# Reading mutations at a minibinder interface

The target is an Activator of Hsp90 ATPase homologue 1/2-like C-terminal domain-containing protein from the Terrabacteria group.

Target sequence: MTSSPTIAIDQFFPYPPAHVWRALTDPGLLARWLMPNDFQLKVGHRFTFKGTPMPQVNFSGIVQCEVLNFEIERTLSYSWMDHSGENDLRSTVTWRLEPEGQGTHLFLEHSGFDPAHPLHQLSYRIMSGGWGRLVRQLAETLAADDNVPTSTDNK

Starting 86-residue minibinder: QRFNFAEEALENPDVARDFLREHRDDFREFAAIVAERFNVEIELEPDDDDSDVRAFQLIADMGGAAASLLGLFLSFLEFFTGEGQQ

The two are predicted to dock like this:
Amino acid sequence: MTSSPTIAIDQFFPYPPAHVWRALTDPGLLARWLMPNDFQLKVGHRFTFKGTPMPQVNFSGIVQCEVLNFEIERTLSYSWMDHSGENDLRSTVTWRLEPEGQGTHLFLEHSGFDPAHPLHQLSYRIMSGGWGRLVRQLAETLAADDNVPTSTDNK
Amino acid sequence: QRFNFAEEALENPDVARDFLREHRDDFREFAAIVAERFNVEIELEPDDDDSDVRAFQLIADMGGAAASLLGLFLSFLEFFTGEGQQ
């Protein structure tokens, strides 16, 4: 039995779990820090994240996803599938929120990379470095959303 | 303005050269994977940015699955490392 490598990141945010949850589940907020999307909080809902296409190399930029499970303000899991060039990545992104004082400790796990697949190993390394940056963008989005509907933050 | 550095690299060899210099090890690993998977020869000279650009163009010109993998590779680097943003 071989375990797959798993990306694991955690970060504290000085906002209640409901606030952080909105940034993970509202399509408009998701689009600000992650990617444009048609997410809906419904188990079995299939949606996409739409990255930048590159027609010159027939790259669509599309990540195909399906909501796997959730518990309001606690956990959200969806598949993250990329079929570009027959890469055949079938992975899972899991978010977990734990109340901590007046704030939230957020955990991200991205799993399902095949250790025997060289492209998956390369993807794992690149994405491991990148999720940290994306969580910083999430922090910026949370700060802006604290001033609903508009933020006065300088970014 | 948002700037798609990866897309520009596909159309401009000087942009490609700068991009590949910043990601040389990852690109060369990617190129080796493509070479093996598609049974093609891809020449990479040590410390030679021009050979990297030639490999990049070759993979793009192969089309099909190889080109789509190049698109994925570029997208991952730009999106997850933040290059092309500032």

All structures here are computed, and each mutation's effect is inferred from those predictions rather than measured.

## 1. F80->T

Does the F80->T candidate bind less or more avidly than its parent, the starting design? About equally, the prediction says, so the parent stays.

On binder helix 4, F80 rests against target I126, M127, G130, W131 and L134. Threonine keeps only I126 and G130, adding a backbone hydrogen bond to target R133. Despite its extensive contacts, the ring appears dispensable.

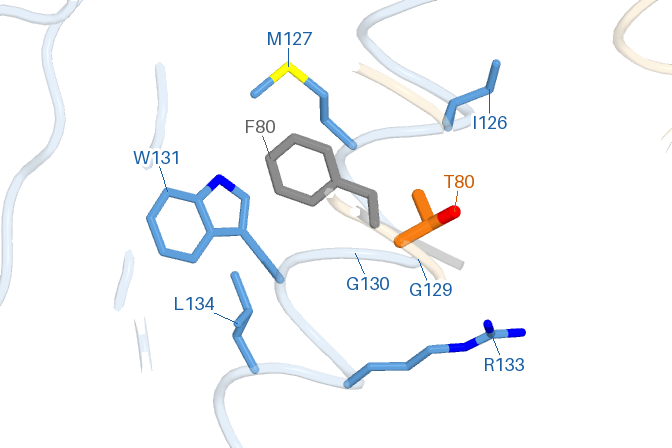
F80->T near target I126, G130, W131 and R133, with the old side chain gray, the new one orange and target residues blue. Only one of the repeated predictions is pictured each time, with dashes for its possible hydrogen bonds; some don't hold up in repeat predictions, and the text doesn't count them.

## 2. A67->M and S75->V

Are A67->M and S75->V bad news for binding? Yes, predicted binding is far worse, and both are dropped.

In the parent, these small helix 4 residues touch target loop residues V57 and F59, respectively. The candidate cannot be placed reliably, so crowding of the loop is only a guess.

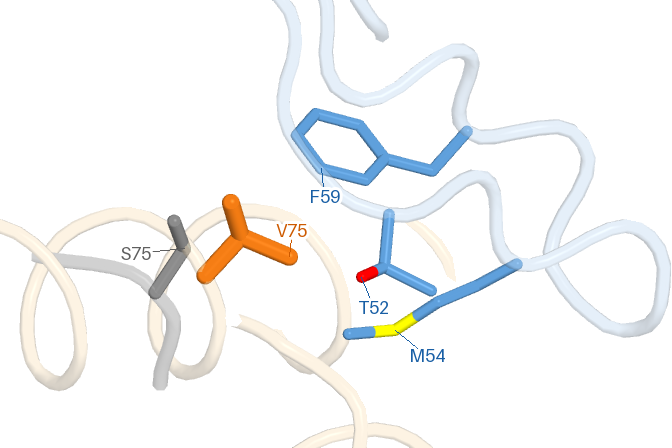
S75->V beside target T52, M54 and F59.

## 3. F30->L and I33->M

True or false: F30->L with I33->M weakens binding? True, by a wide predicted margin, so the parent stays.

Both helix 2 positions lose target L119. Binder L30 retains target L122, binder M33 touches target P118 and L122, and the binder shifts. The original shapes probably fit this nonpolar helix better.

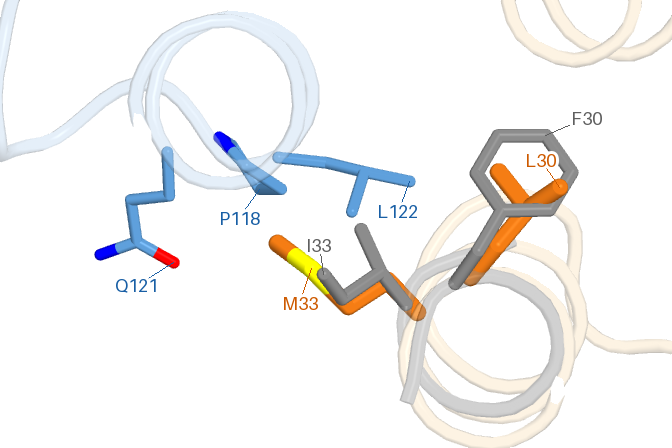
F30->L and I33->M near target P118, Q121 and L122, with the old binder overlaid on the new pose.

## 4. E11->R and D26->Y

Would a candidate with E11->R and D26->Y be preferred over the parent? Yes, it is predicted to bind better and becomes the parent.

On binder helix 2, Y26 gives up aspartate's salt bridge with target R125, keeps L122 and reaches I126. On helix 1, R11 loses glutamate's hydrogen bond to target Q56 and merely grazes it. Covering nonpolar surface with a ring may outweigh the lost polar contacts, though neither mutation is tested alone.

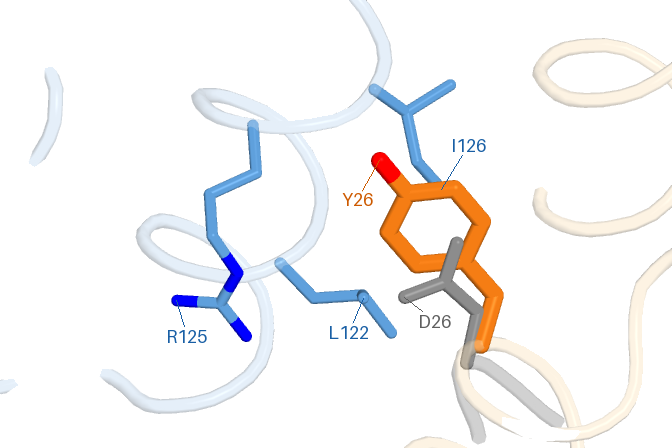
D26->Y beside target L122, R125 and I126.

## 5. A67->R and L74->Y

Suppose you need a binder at least as good as the parent: do A67->R and L74->Y clear that bar? No, predicted binding falls short, and both are dropped.

On helix 4, A67 lies against target V57 and L74 against target M54. Arginine scarcely reaches V57, tyrosine finds no steady partner, and binder L10 loses both target residues too. Larger, more polar side chains seem to unsettle this hydrophobic patch.

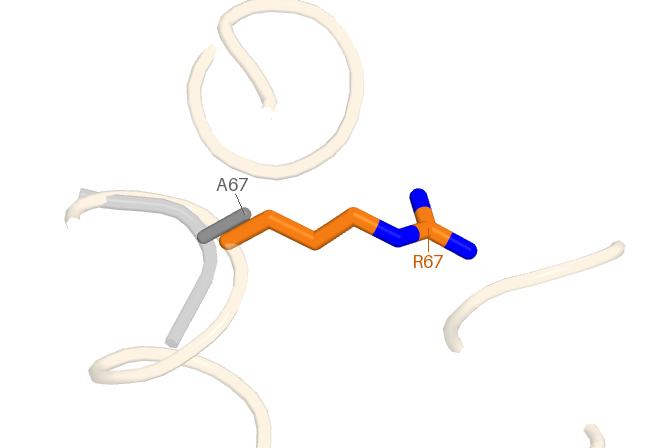
A67->R with the old binder overlaid on the new pose and no target residue near enough to draw.

## 6. F76->M

How does F76->M change affinity? It probably raises it, according to the prediction, and the mutation is carried forward.

On helix 4, methionine keeps phenylalanine's contacts with target S123 and M127 and adds I126. As the only mutation, it earns the credit. Its flexible nonpolar chain plausibly follows the target helix better than a rigid ring.

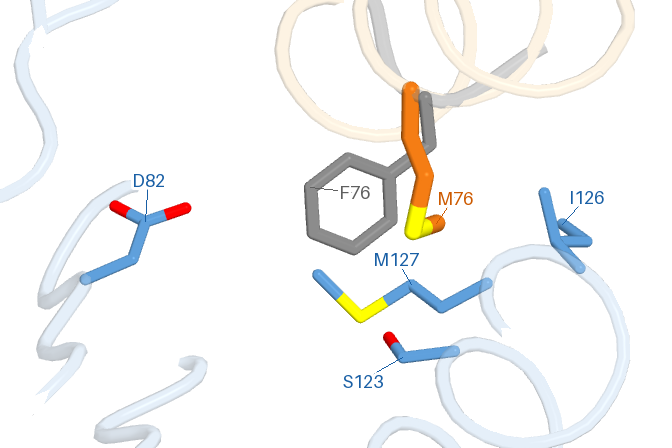
F76->M among target D82, S123, I126 and M127.

## 7. G71->L and F73->M

With G71->L and F73->M, does the binder hold on less or more avidly? Far less avidly, as modelled, so neither is kept.

On helix 4, G71 skims target M54, V57 and F59, whereas leucine makes no lasting contact. Binder F73 covers target L122 and I126, whereas methionine only brushes L122. Added bulk at 71, the missing ring at 73, or both could be responsible.

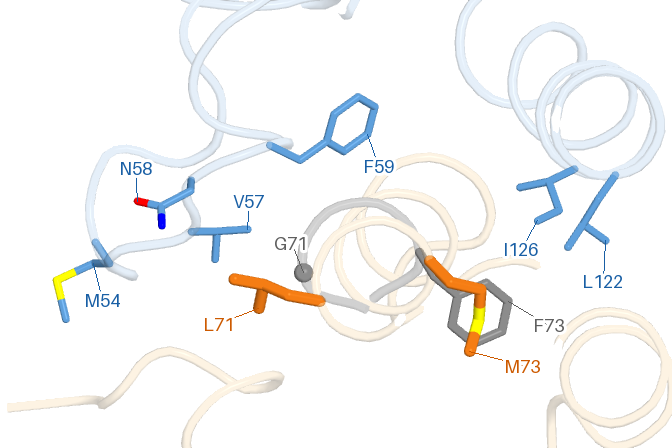
G71->L and F73->M with target M54, V57, F59, L122 and I126.

## 8. L72->Y and T81->Y

Do L72->Y and T81->Y spell trouble for binding? No, the predicted effect is neither good nor bad, and the parent stays.

On helix 4, Y72 keeps target F59 and N87, adds D82 and L119, and hydrogen-bonds to S123. Binder Y81 replaces a backbone hydrogen bond to target R133 with bonds to the backbone of I126 and G130, packing around them. Binder F80, however, loses target I126 and its bond to G130, which may offset the gains.

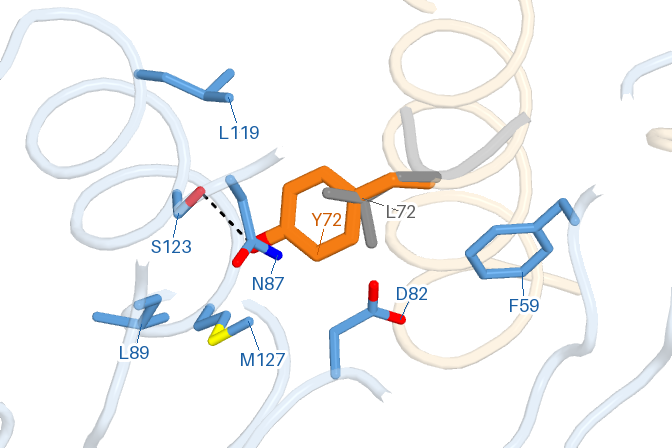
L72->Y among target F59, D82, N87, L119 and S123.

## 9. E29->F and L69->Q

True or false: E29->F with L69->Q makes a weaker binder? True in the prediction, so both are dropped.

On helix 2, F29 still touches target L122 but cannot form glutamate's salt bridge with R125. On helix 4, Q69 keeps target N87 and L119 and gains hydrogen bonds to the backbone of E86 and N87, while binder R37 loses E86. The new bonds apparently fail to repay those lost.

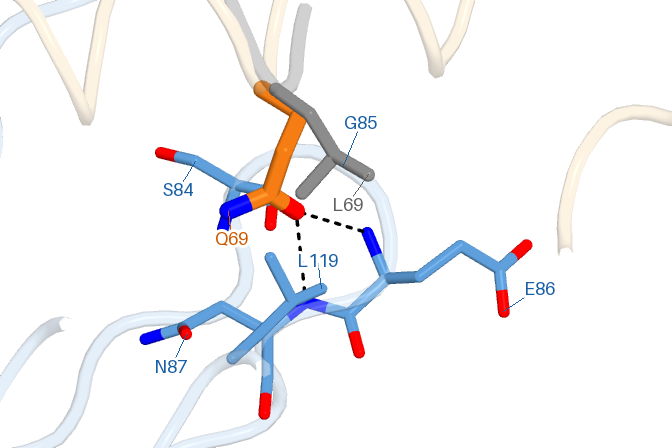
L69->Q near target G85, E86, N87 and L119.

## 10. L10->F

Would L10->F be preferred for engaging the target? No, neither version is predicted to bind better, and leucine stays.

Both side chains reach from helix 1 to target M54, Q56 and V57. This position seems to have room for a ring without profiting from it.

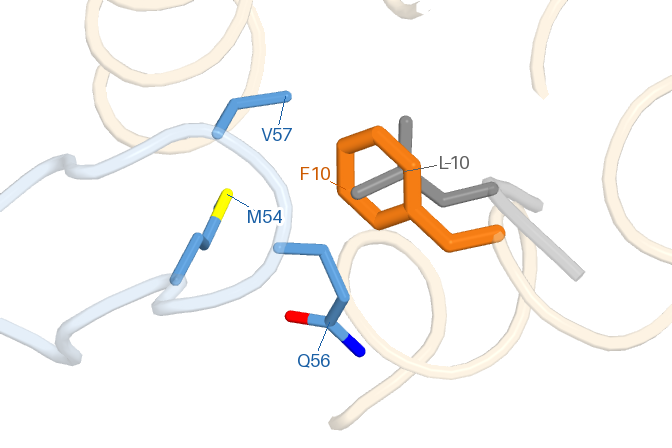
L10->F beside target M54, Q56 and V57.

## 11. Y26->M and F30->M

Does a candidate with Y26->M and F30->M at least match the parent? No, its predicted binding falls far short, and it is discarded.

On helix 2, position 26 keeps target I126 but loses L122, while position 30 keeps L122 but loses L119. As in candidate 3, replacing binder F30 accompanies a lost L119 contact and a large setback. That suggests the ring matters, although both candidates carry a second mutation.

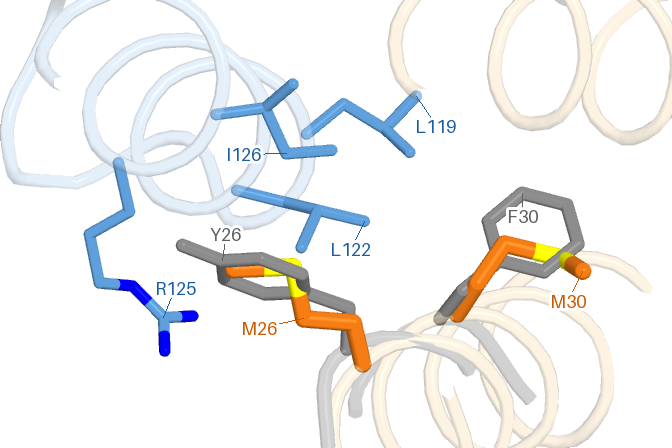
Y26->M and F30->M with target L119, L122, R125 and I126.

## 12. M76->Y and F80->W

What do M76->Y and F80->W do to affinity? They are expected to lower it, so the parent stays.

On helix 4, Y76 loses target I126, returning to the contacts phenylalanine makes there. The binder's new tryptophan keeps F80's packing partners and reaches the target's own W80, but loses a backbone hydrogen bond to target G130. Two larger aromatics may be too bulky here.

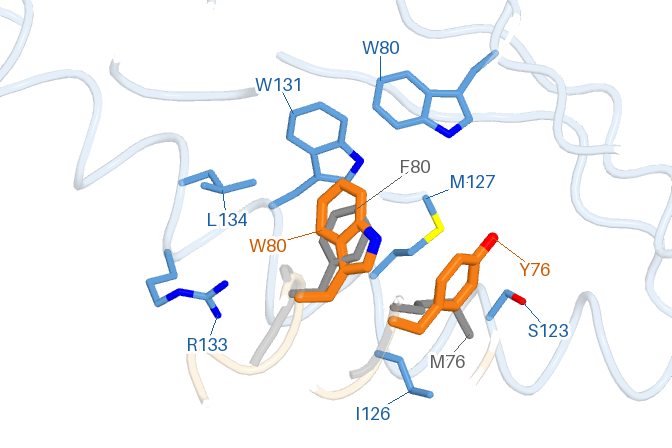
M76->Y and F80->W among target W80, S123, I126, M127 and W131.

## 13. E7->V and A67->L

Do E7->V and A67->L make binding less or more avid? Less avid, by prediction, and neither is kept.

On helix 1, E7 only grazes target M54, while valine settles against M54 and Q56. On helix 4, L67 retains target V57. Elsewhere, binder R37 and A65 lose target E86 and G85, respectively. Bulk at 67 may disturb the binder's seating, which would fit candidates 2 and 5.

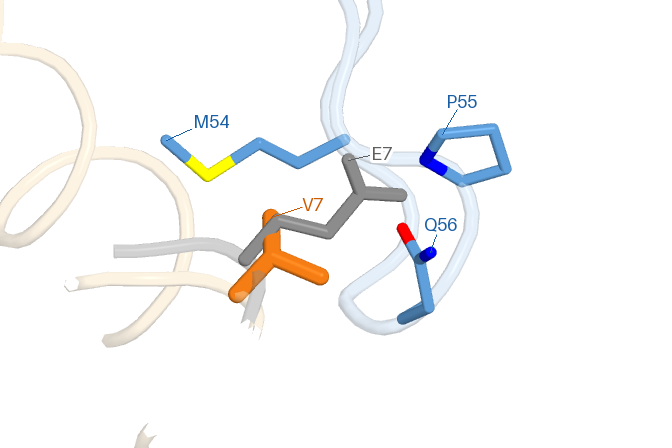
E7->V near target M54, P55 and Q56.

## 14. S68->A

Is S68->A bad news for the binder? No, computed binding hardly moves, and serine stays.

On helix 4, S68 hydrogen-bonds to the backbone of target V57 and N58. Alanine bonds to V57 through its own backbone, so the hydroxyl appears unnecessary.

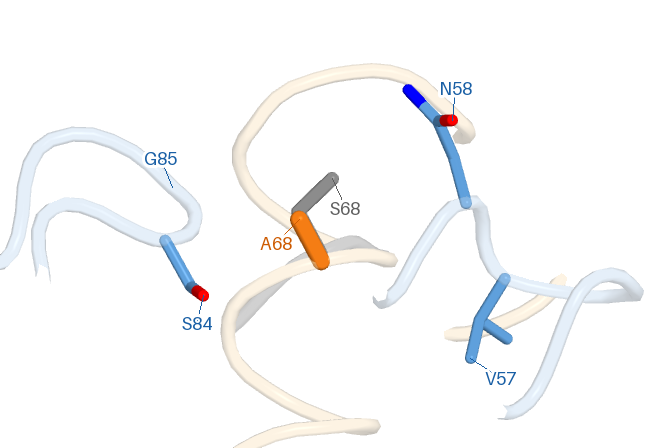
S68->A near target V57, N58, S84 and G85.

## 15. A67->S and L72->Y

True or false: A67->S with L72->Y weakens binding? False, predicted binding strengthens, and this candidate becomes the parent.

On helix 4, S67 stays small and keeps target V57. Binder Y72 retains target F59 and N87, adds D82 and L119, and hydrogen-bonds to N87 and S123. A ring with a hydroxyl seems suited to this partly polar site. Yet the same tyrosine brings no gain alongside T81->Y, so it cannot take sole credit.

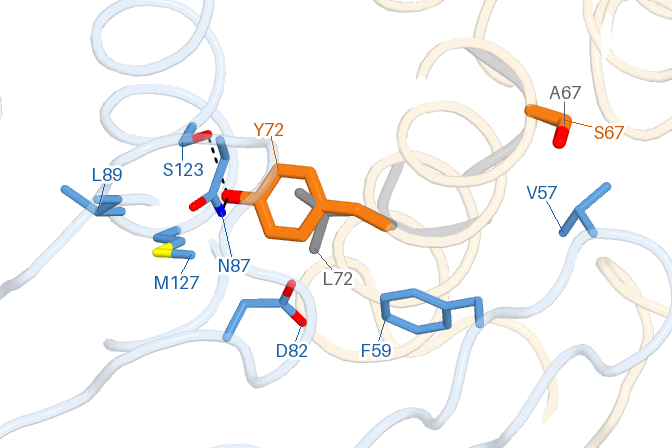
A67->S and L72->Y with target V57, F59, D82, N87 and S123.

## 16. E7->T

Would E7->T be preferred over the parent? No, their predicted binding is about equal, and the parent stays.

Glutamate on helix 1 skims target P53, M54 and P55, and threonine sits just as loosely along that loop. The position appears peripheral.

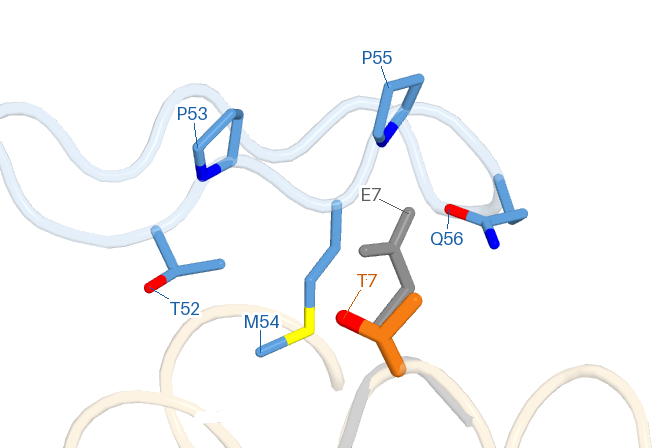
E7->T beside target T52, P53, M54, P55 and Q56.

## What this target wants

The best design carries E11->R, D26->Y, A67->S, L72->Y and F76->M. It is predicted to bind far better than the start, with a confidently modelled interface.

Final sequence: QRFNFAEEALRNPDVARDFLREHRDYFREFAAIVAERFNVEIELEPDDDDSDVRAFQLIADMGGAASSLLGYFLSMLEFFTGEGQQ

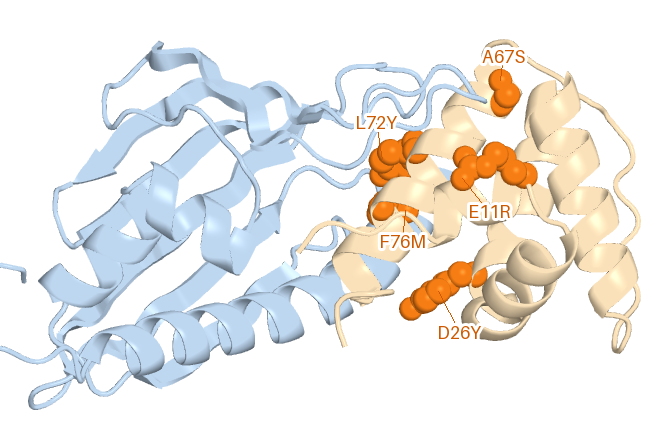
The final complex, with the target pale blue, the binder pale orange and side chains that differ from the start as orange spheres.

The predictions favor nonpolar coverage of target L119, L122, I126 and M127, using aromatic rings at binder 26, 30 and 73, isoleucine at 33 and flexible methionine at 76. They also favor binder E29 paired with target R125, binder R37 holding target E86, leucine at 69, and tyrosine at 72 together with serine at 67. Most of these preferences come from paired mutations; only methionine's benefit at 76 is isolated.

Facing the target loop from M54 to F59, the predictions favor small residues at binder 67, 71 and 75 and leucine at 74. Binder F79 and F80 extend the interface to target L134, though threonine is tolerated at 80, as are the single substitutions at 7, 10 and 68. The changes to avoid are enlarging the small loop-facing residues, removing the rings over target L122, and placing larger aromatics at 76 and 80 together.